Designing a helical minibinder against a cyanobacterial serine/threonine kinase

How can a small helical protein grip a surface where greasy and polar groups sit side by side? This site, on a serine/threonine kinase protein from Cyanophyceae, mixed leucines, valines and prolines with serines, arginines and exposed backbone. A binder had to cover the hydrocarbon while offering partners to any polar groups it shut away from water.

The target, possibly a single domain of the protein: MITLSLMNPAQGTSIRDWSFTEETVIRIGRAPDNEVVLLSSVVSRHHVELRRERAHWEIFSLGANGTFIDGEQVTDQAKLMDGATIRLAASGPIIQVKIDHP

The 63-residue starting binder: SEEEERKRRLKEEAEAYFEEAKRKAEDPRLIEQHKIYIFEAAADEALFRRLFEQFKRAWRELQ

The binder faced the site with its second and third helices. On the target, Leu6, Ile15, Arg16, Val37 and Leu38 lay in strands, while Pro9, Arg30, Pro32 and the stretch from Leu39 to Val42 lay in loops. All structures and binding effects here were computed, and it would take experiments to confirm them. In each round a script mutated the reference, meaning the leading design at that point, and the variant was compared with it.

1. The opening round combined p.Gln54Gly/p.Leu62Arg, both in the binder's third helix. Gln54 had hydrogen-bonded to the target's Ser40, rested against Ser40 and Val42, and shared a backbone hydrogen bond with Ser41. Leu62 had touched the target's Pro32. Predicted affinity was far lower, and the model could not place the variant reliably. Glycine removes a side chain and tends to loosen helices, while arginine brings charge to a nonpolar contact, so either could have been responsible.

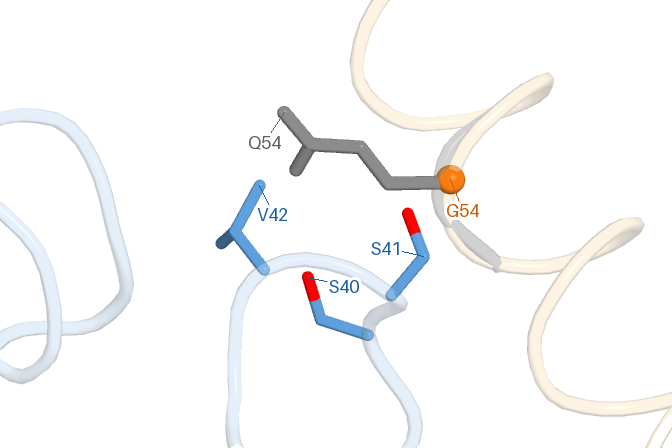
Here p.Gln54Gly is overlaid on the earlier design's pose by target Ser40, Ser41 and Val42, with the old side chain gray, the new one orange and target residues blue. Here and below, any dashes link polar atoms that lie close in one sampled model; only those that persist from model to model count as bonds in the text.

2. Next came p.Ala43Glu, at a binder loop position that had made no lasting contact with the target. It was predicted to be harmless but no real help, and the reference stayed. The glutamate only grazed the target's Ala10, and probably remained mostly in water, where a charge costs little.

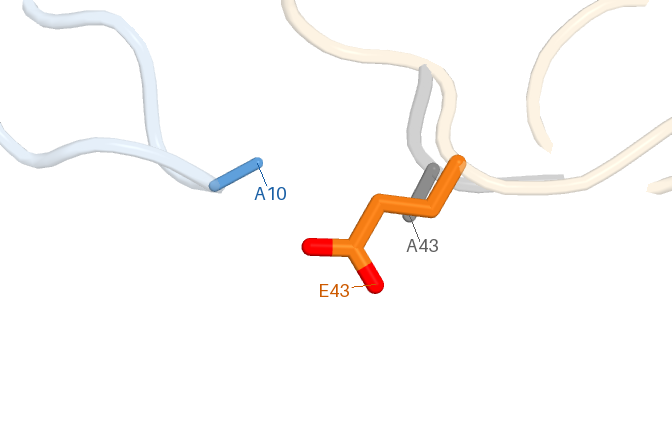
The p.Ala43Glu mutation is shown with target Ala10.

3. In the second helix, p.Gln33His/p.Tyr37Glu replaced a glutamine that lay along the target's Arg16 and hydrogen-bonded to it, and a tyrosine that covered the target's Leu6 and Ile15. The pair was predicted to bind much worse. No dependable binding arrangement emerged. Glutamate is a poor substitute for a ring against hydrocarbon, and histidine may have missed the hydrogen bond, but their effects could not be separated.

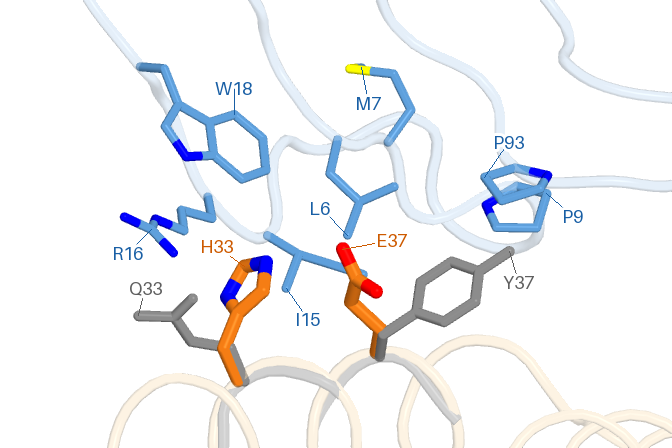
The p.Gln33His/p.Tyr37Glu variant is superimposed on the earlier pose, near target Leu6, Ile15, Arg16 and their neighbors.

4. The binder's Phe55, in the third helix, leaned on the target's Leu39, and p.Phe55Ile swapped it for a smaller hydrophobic residue. By the model, this variant was far less likely to bind. Isoleucine hardly reached the leucine. Being greasy was evidently not enough, and the length and flat face of the ring probably mattered.

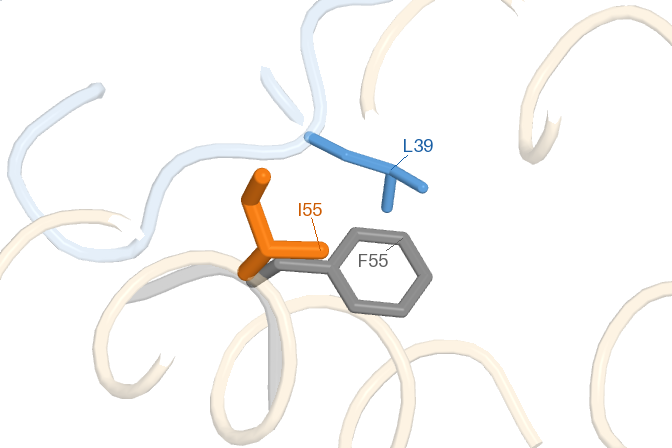
The p.Phe55Ile mutation appears beside target Leu39.

5. With p.Gln54Ser/p.Glu61Asp, two polar side chains became shorter. Gln54 had lain against the target's Ser40 to Val42 segment, and Glu61 had formed a salt bridge with the target's Arg30. Predicted affinity fell sharply. Yet Asp61 kept the salt bridge, and Ser54 hydrogen-bonded to the target's Ser40 and Ser41. What disappeared was glutamine's snug fit against Ser40 and Val42. That loss may have outweighed the hydrogen bonds, although the aspartate could also have contributed.

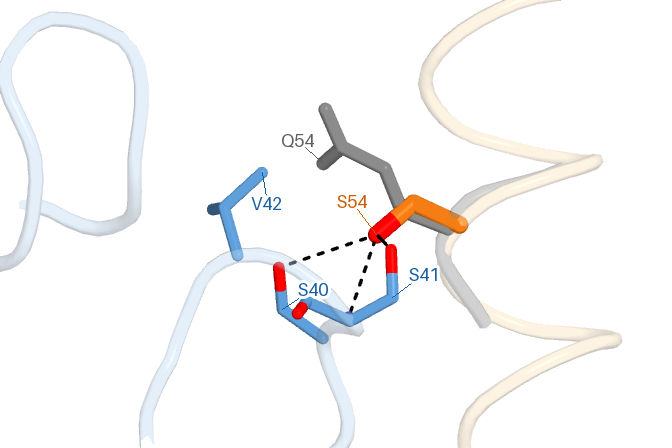
The p.Gln54Ser mutation is drawn with target Ser40, Ser41 and Val42.

6. Two binder alanines grew in p.Ala41His/p.Ala58Ile. Ala41, in the second helix, had touched the target's Pro9, and Ala58, in the third, had sat against the target's Leu39 and Ser40. The combination was predicted to be very harmful, and it left the binder's position uncertain. An alanine in contact often marks a tight approach, so one or both replacements may simply have lacked room.

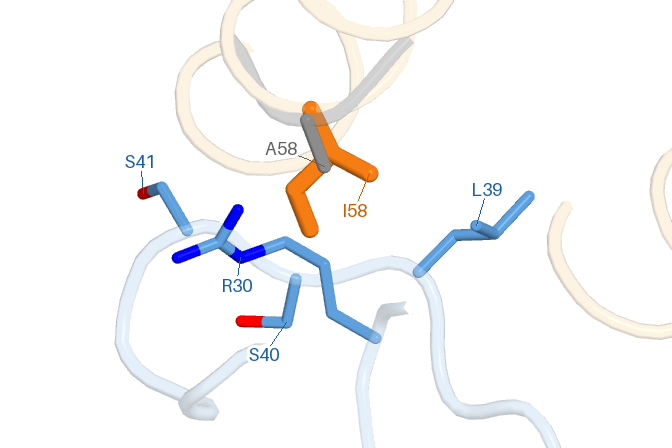
The p.Ala58Ile mutation is laid onto the earlier pose, among target Arg30, Leu39, Ser40 and Ser41.

7. A charge reversal, p.Glu61Lys, altered the binder's salt-bridge partner for the target's Arg30. The variant was predicted to bind far worse. The bridge was gone, and lysine made only glancing contact with the arginine. Trading attraction for repulsion between like charges was the likely cause.

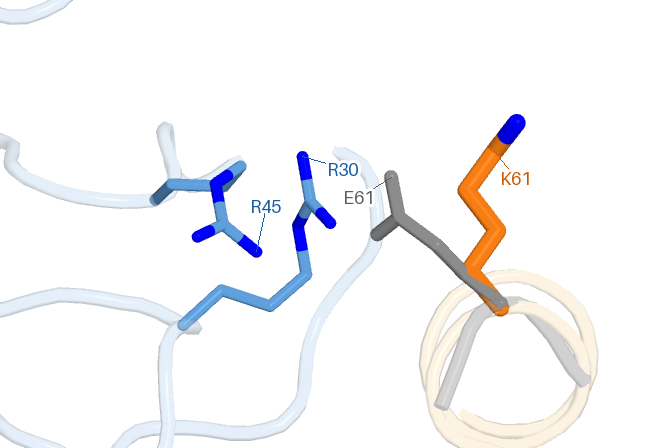
The p.Glu61Lys mutation is shown with target Arg30 and Arg45.

8. The double mutation p.Leu30Phe/p.Phe55Ile changed two binder residues that met the target's Leu39. Leu30, in the second helix, had also touched the target's Val37. The model rated this variant much less likely to bind and found no convincing placement for it. Since Ile55 had been damaging alone in round 4, this said little about Phe30, except that adding a ring there did not make up for removing the other.

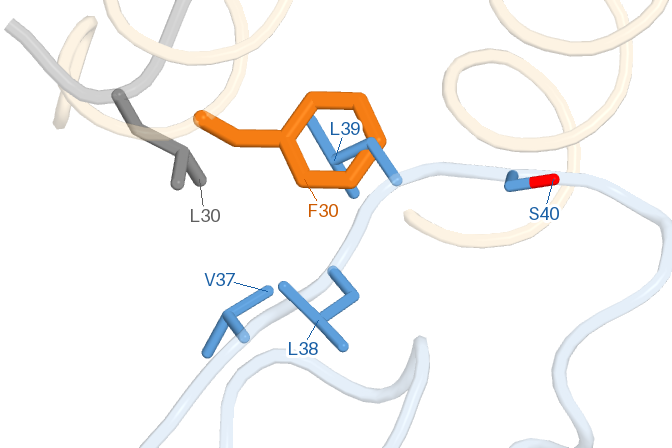
The p.Leu30Phe mutation is overlaid on the earlier pose beside target Val37, Leu38, Leu39 and Ser40.

9. On its own, p.Gln54Thr replaced the glutamine that bonded to the target's Ser40 and Ser41 and reached Val42. Predicted affinity was much lower, with no well-defined complex. Threonine can hydrogen-bond, but it is short, branches near the backbone and is less comfortable in a helix. Like glycine and serine, it probably could not fill the space glutamine had occupied.

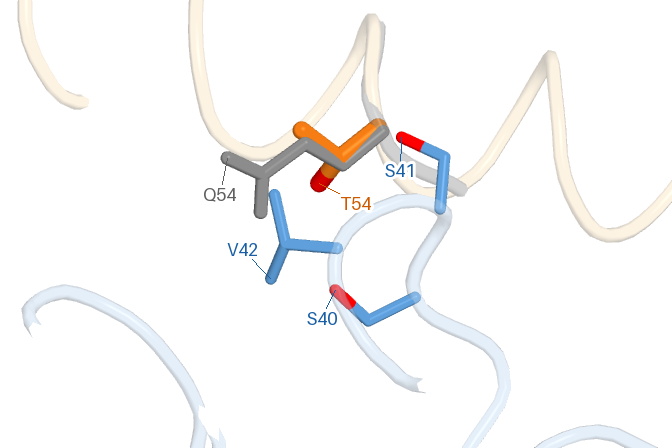
The p.Gln54Thr mutation appears with target Ser40, Ser41 and Val42.

10. The mutation p.Phe55Tyr added a hydroxyl to the binder ring that lay against the target's Leu39. This small addition was predicted to be strongly harmful. Tyrosine still rested on the leucine, so the contacts did not explain the result. Perhaps the hydroxyl was crowded, or buried without a partner.

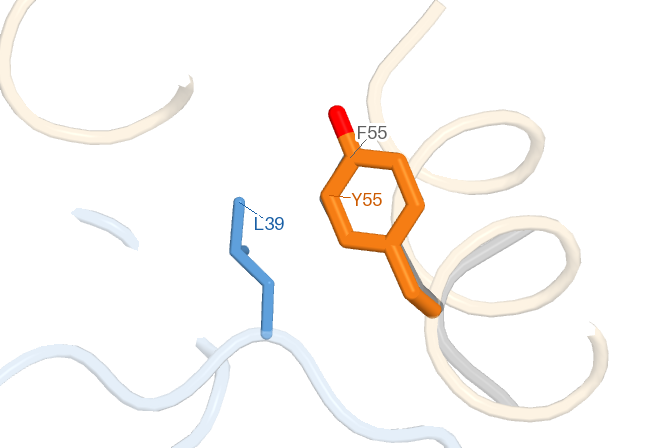
The p.Phe55Tyr mutation is drawn next to target Leu39.

11. This time p.Leu30Phe was tested alone, in place of the binder leucine that spanned the target's Val37 and Leu39. Far worse binding was predicted, and the model failed to settle on a pose. The mutation was therefore damaging even with Phe55 intact. A broad, rigid ring may not have fitted where leucine's branched tip did.

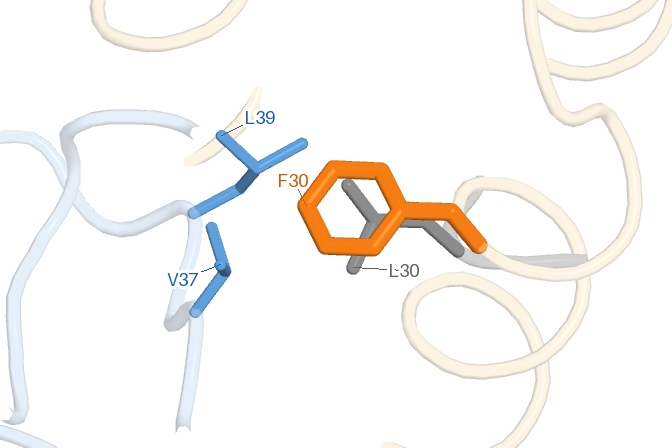
The p.Leu30Phe mutation is shown with target Val37 and Leu39.

12. Neighbors in the third helix changed together in p.Gln54Met/p.Phe55Tyr. The original pair had covered the target from Leu39 to Val42. By the model, binding became far less likely, and the variant's placement was unreliable. Methionine has roughly glutamine's length but lacks its hydrogen-bonding amide. That may have hurt, but Tyr55 had already been costly alone, so methionine could not be judged separately.

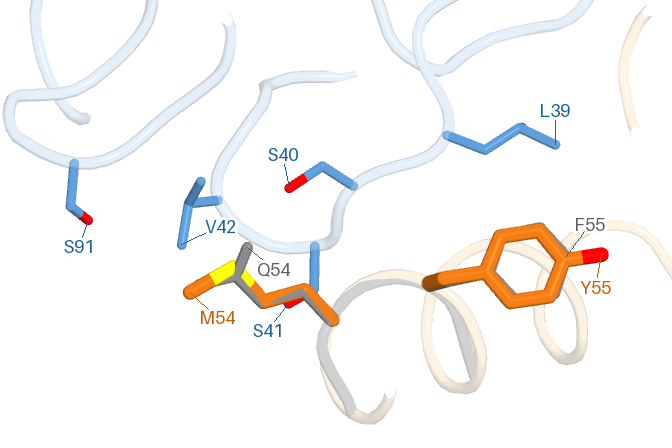
The p.Gln54Met/p.Phe55Tyr pair appears with target Leu39, Ser40, Ser41, Val42 and Ser91.

13. Back in the second helix, p.His34Gln replaced a histidine that touched the target's Leu38 and Leu39 and hydrogen-bonded to the backbone of Leu39. Predicted affinity was higher, and this variant became the reference. Glutamine preserved those interactions while others appeared: the binder's Gln33 bonded to the backbone of target Val37, its Tyr37 reached target Pro93, and its Leu62 met target Leu39. A flexible amide may have satisfied the same backbone group while letting the helices settle more closely.

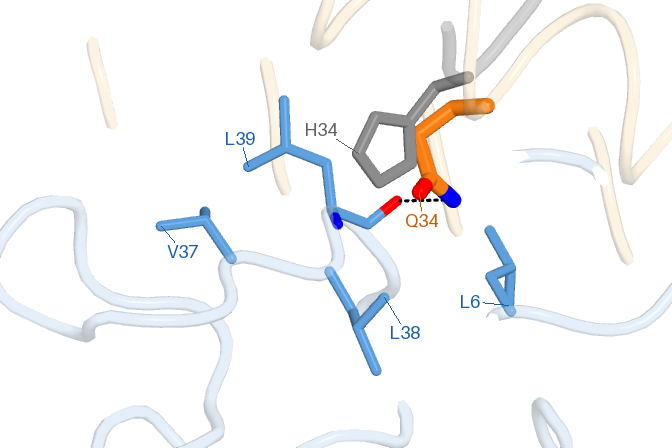
The p.His34Gln mutation is drawn with target Leu6, Val37, Leu38 and Leu39.

14. The pair p.Lys7Arg/p.Phe39Leu fell in the binder's first and second helices, where neither old residue had consistently touched the target. The variant was predicted to bind better, so both mutations joined Gln34 in the reference. The new side chains also stayed clear of the target. However, the binder's Glu40, Leu47 and Leu51 now gathered around target Pro9, while its Ala41 left that proline, its Tyr37 left target Pro93 and its Ala58 left target Arg30. A shift in how the helices sat together could explain this, though neither mutation could be credited alone.

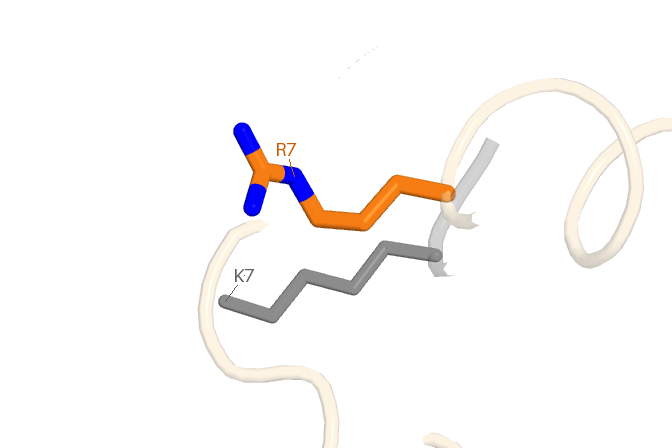
The p.Lys7Arg mutation is shown with no target residue near enough to draw.

15. Near the binder's C-terminus, p.Leu62Ser replaced a leucine that now touched both Pro32 and Leu39 of the target. Predicted affinity dropped steeply. Serine held no lasting contact, and the binder's Glu40, Leu47 and Leu51 all lost touch with target Pro9. The leucine had probably pinned down one end of the interface, helping to position the rest.

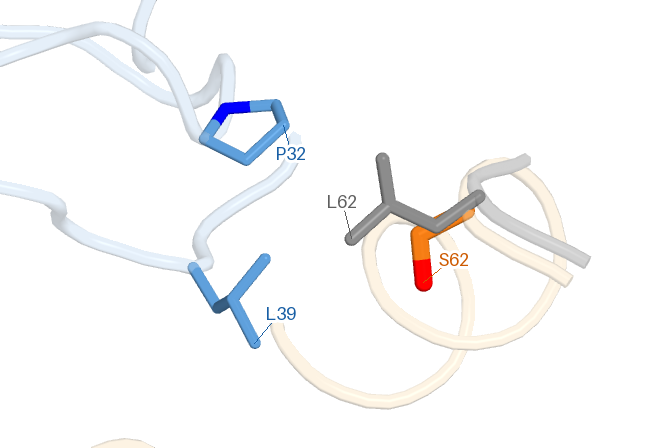
The p.Leu62Ser mutation appears with target Pro32 and Leu39.

16. With p.Leu30Gln, the binder leucine lying across the target's Val37 and Leu39 became a polar residue of similar size. This was predicted to be harmful, though not drastically. Glutamine kept Val37 but lost Leu39. Elsewhere contacts were reshuffled: the binder's Arg29 met target Arg16, for example, while its Tyr37 left target Leu6 and its Glu40 and Leu47 left target Pro9. Glutamine seemingly fitted more easily than phenylalanine had, but covered the hydrocarbon less well than leucine.

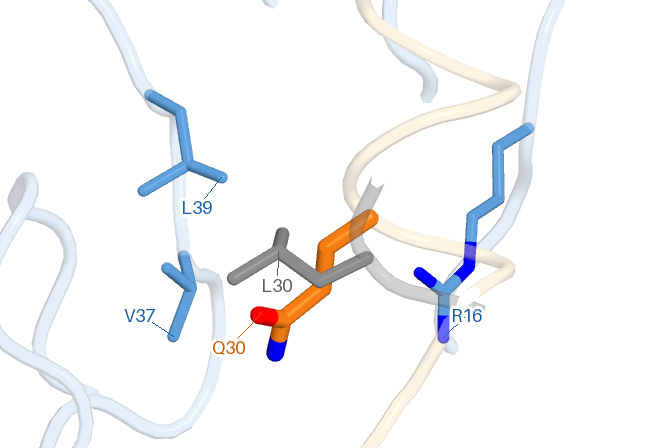
The p.Leu30Gln mutation is drawn with target Arg16, Val37 and Leu39.

17. Two third-helix leucines changed in p.Leu47Val/p.Leu62Lys. Leu47 had rested on the target's Pro9, and Leu62 on the target's Pro32 and Leu39. The model made this variant far less likely to bind. Valine fell short of Pro9, and lysine only brushed the old partners of Leu62. The binder's Tyr37, Glu40 and Leu51 also came away from Pro9, although its Ala41 returned there. Both mutations plausibly thinned the hydrophobic contact, in unknown shares.

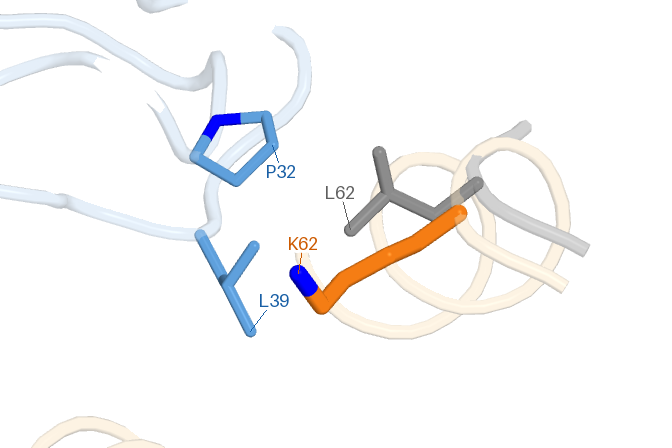
The p.Leu62Lys mutation is shown with target Pro32 and Leu39.

18. The mutation p.Gln33Tyr replaced a binder glutamine that lay against the target's Arg16 and Trp18 and hydrogen-bonded to Arg16 and the backbone of Val37. The variant was predicted to bind much worse. Tyrosine touched the target's Ile15 and Arg16 but made neither hydrogen bond, and the binder's Tyr37 slipped off target Leu6. An amide can donate and accept hydrogen bonds in a compact space, which the bulky ring apparently could not match.

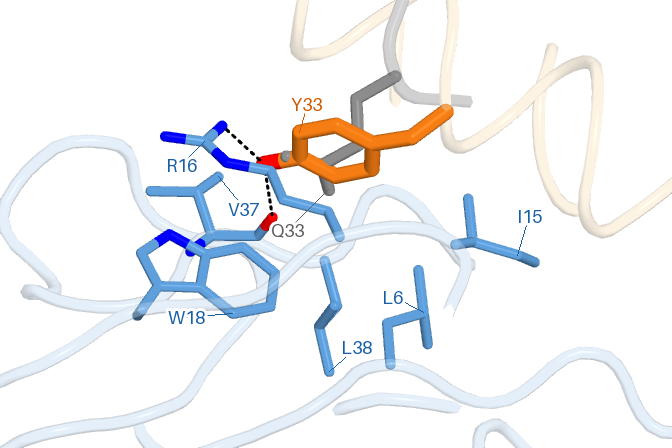
The p.Gln33Tyr mutation appears with target Leu6, Ile15, Arg16, Trp18, Val37 and Leu38.

The best design overall was the reference from round 14, carrying p.Lys7Arg/p.His34Gln/p.Phe39Leu. Its predicted affinity was far higher than that of the starting binder, and its interface was modelled with confidence.

Its sequence: SEEEERRRRLKEEAEAYFEEAKRKAEDPRLIEQQKIYILEAAADEALFRRLFEQFKRAWRELQ

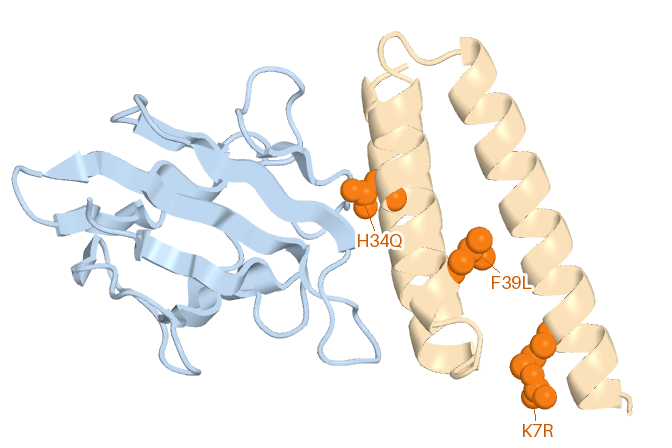
The final complex shows the target in pale blue and the binder in pale orange, with orange spheres marking side chains that differ from the start.

What did this target want? The predictions favored a closely fitted nonpolar collar around its Leu39, built from the binder's Leu30, Phe55, Ala58 and Leu62. Shape counted as well as greasiness: leucine outdid phenylalanine and glutamine at position 30, and phenylalanine outdid isoleucine and tyrosine at 55. In a second patch, the binder's Tyr37 covered target Leu6, Pro9 and Ile15, with its Glu40, Leu47 and Leu51 also around Pro9. That patch, like Ala58, was mutated only in combinations, so its individual needs were less certain.

Among the polar positions, the predictions favored binder glutamines at 33, facing target Arg16 and the Val37 backbone, at 34, beside target Leu39, and at 54, along target Ser40 to Val42. They also favored an acid at 61 opposite target Arg30. Arg7 and Leu39 of the binder were favored as a pair, despite lying outside the interface. The changes to avoid, by the model, were a bulky ring at 30 or 33, a short side chain at 54, a positive charge at 61, and a polar group at 30, 55 or 62.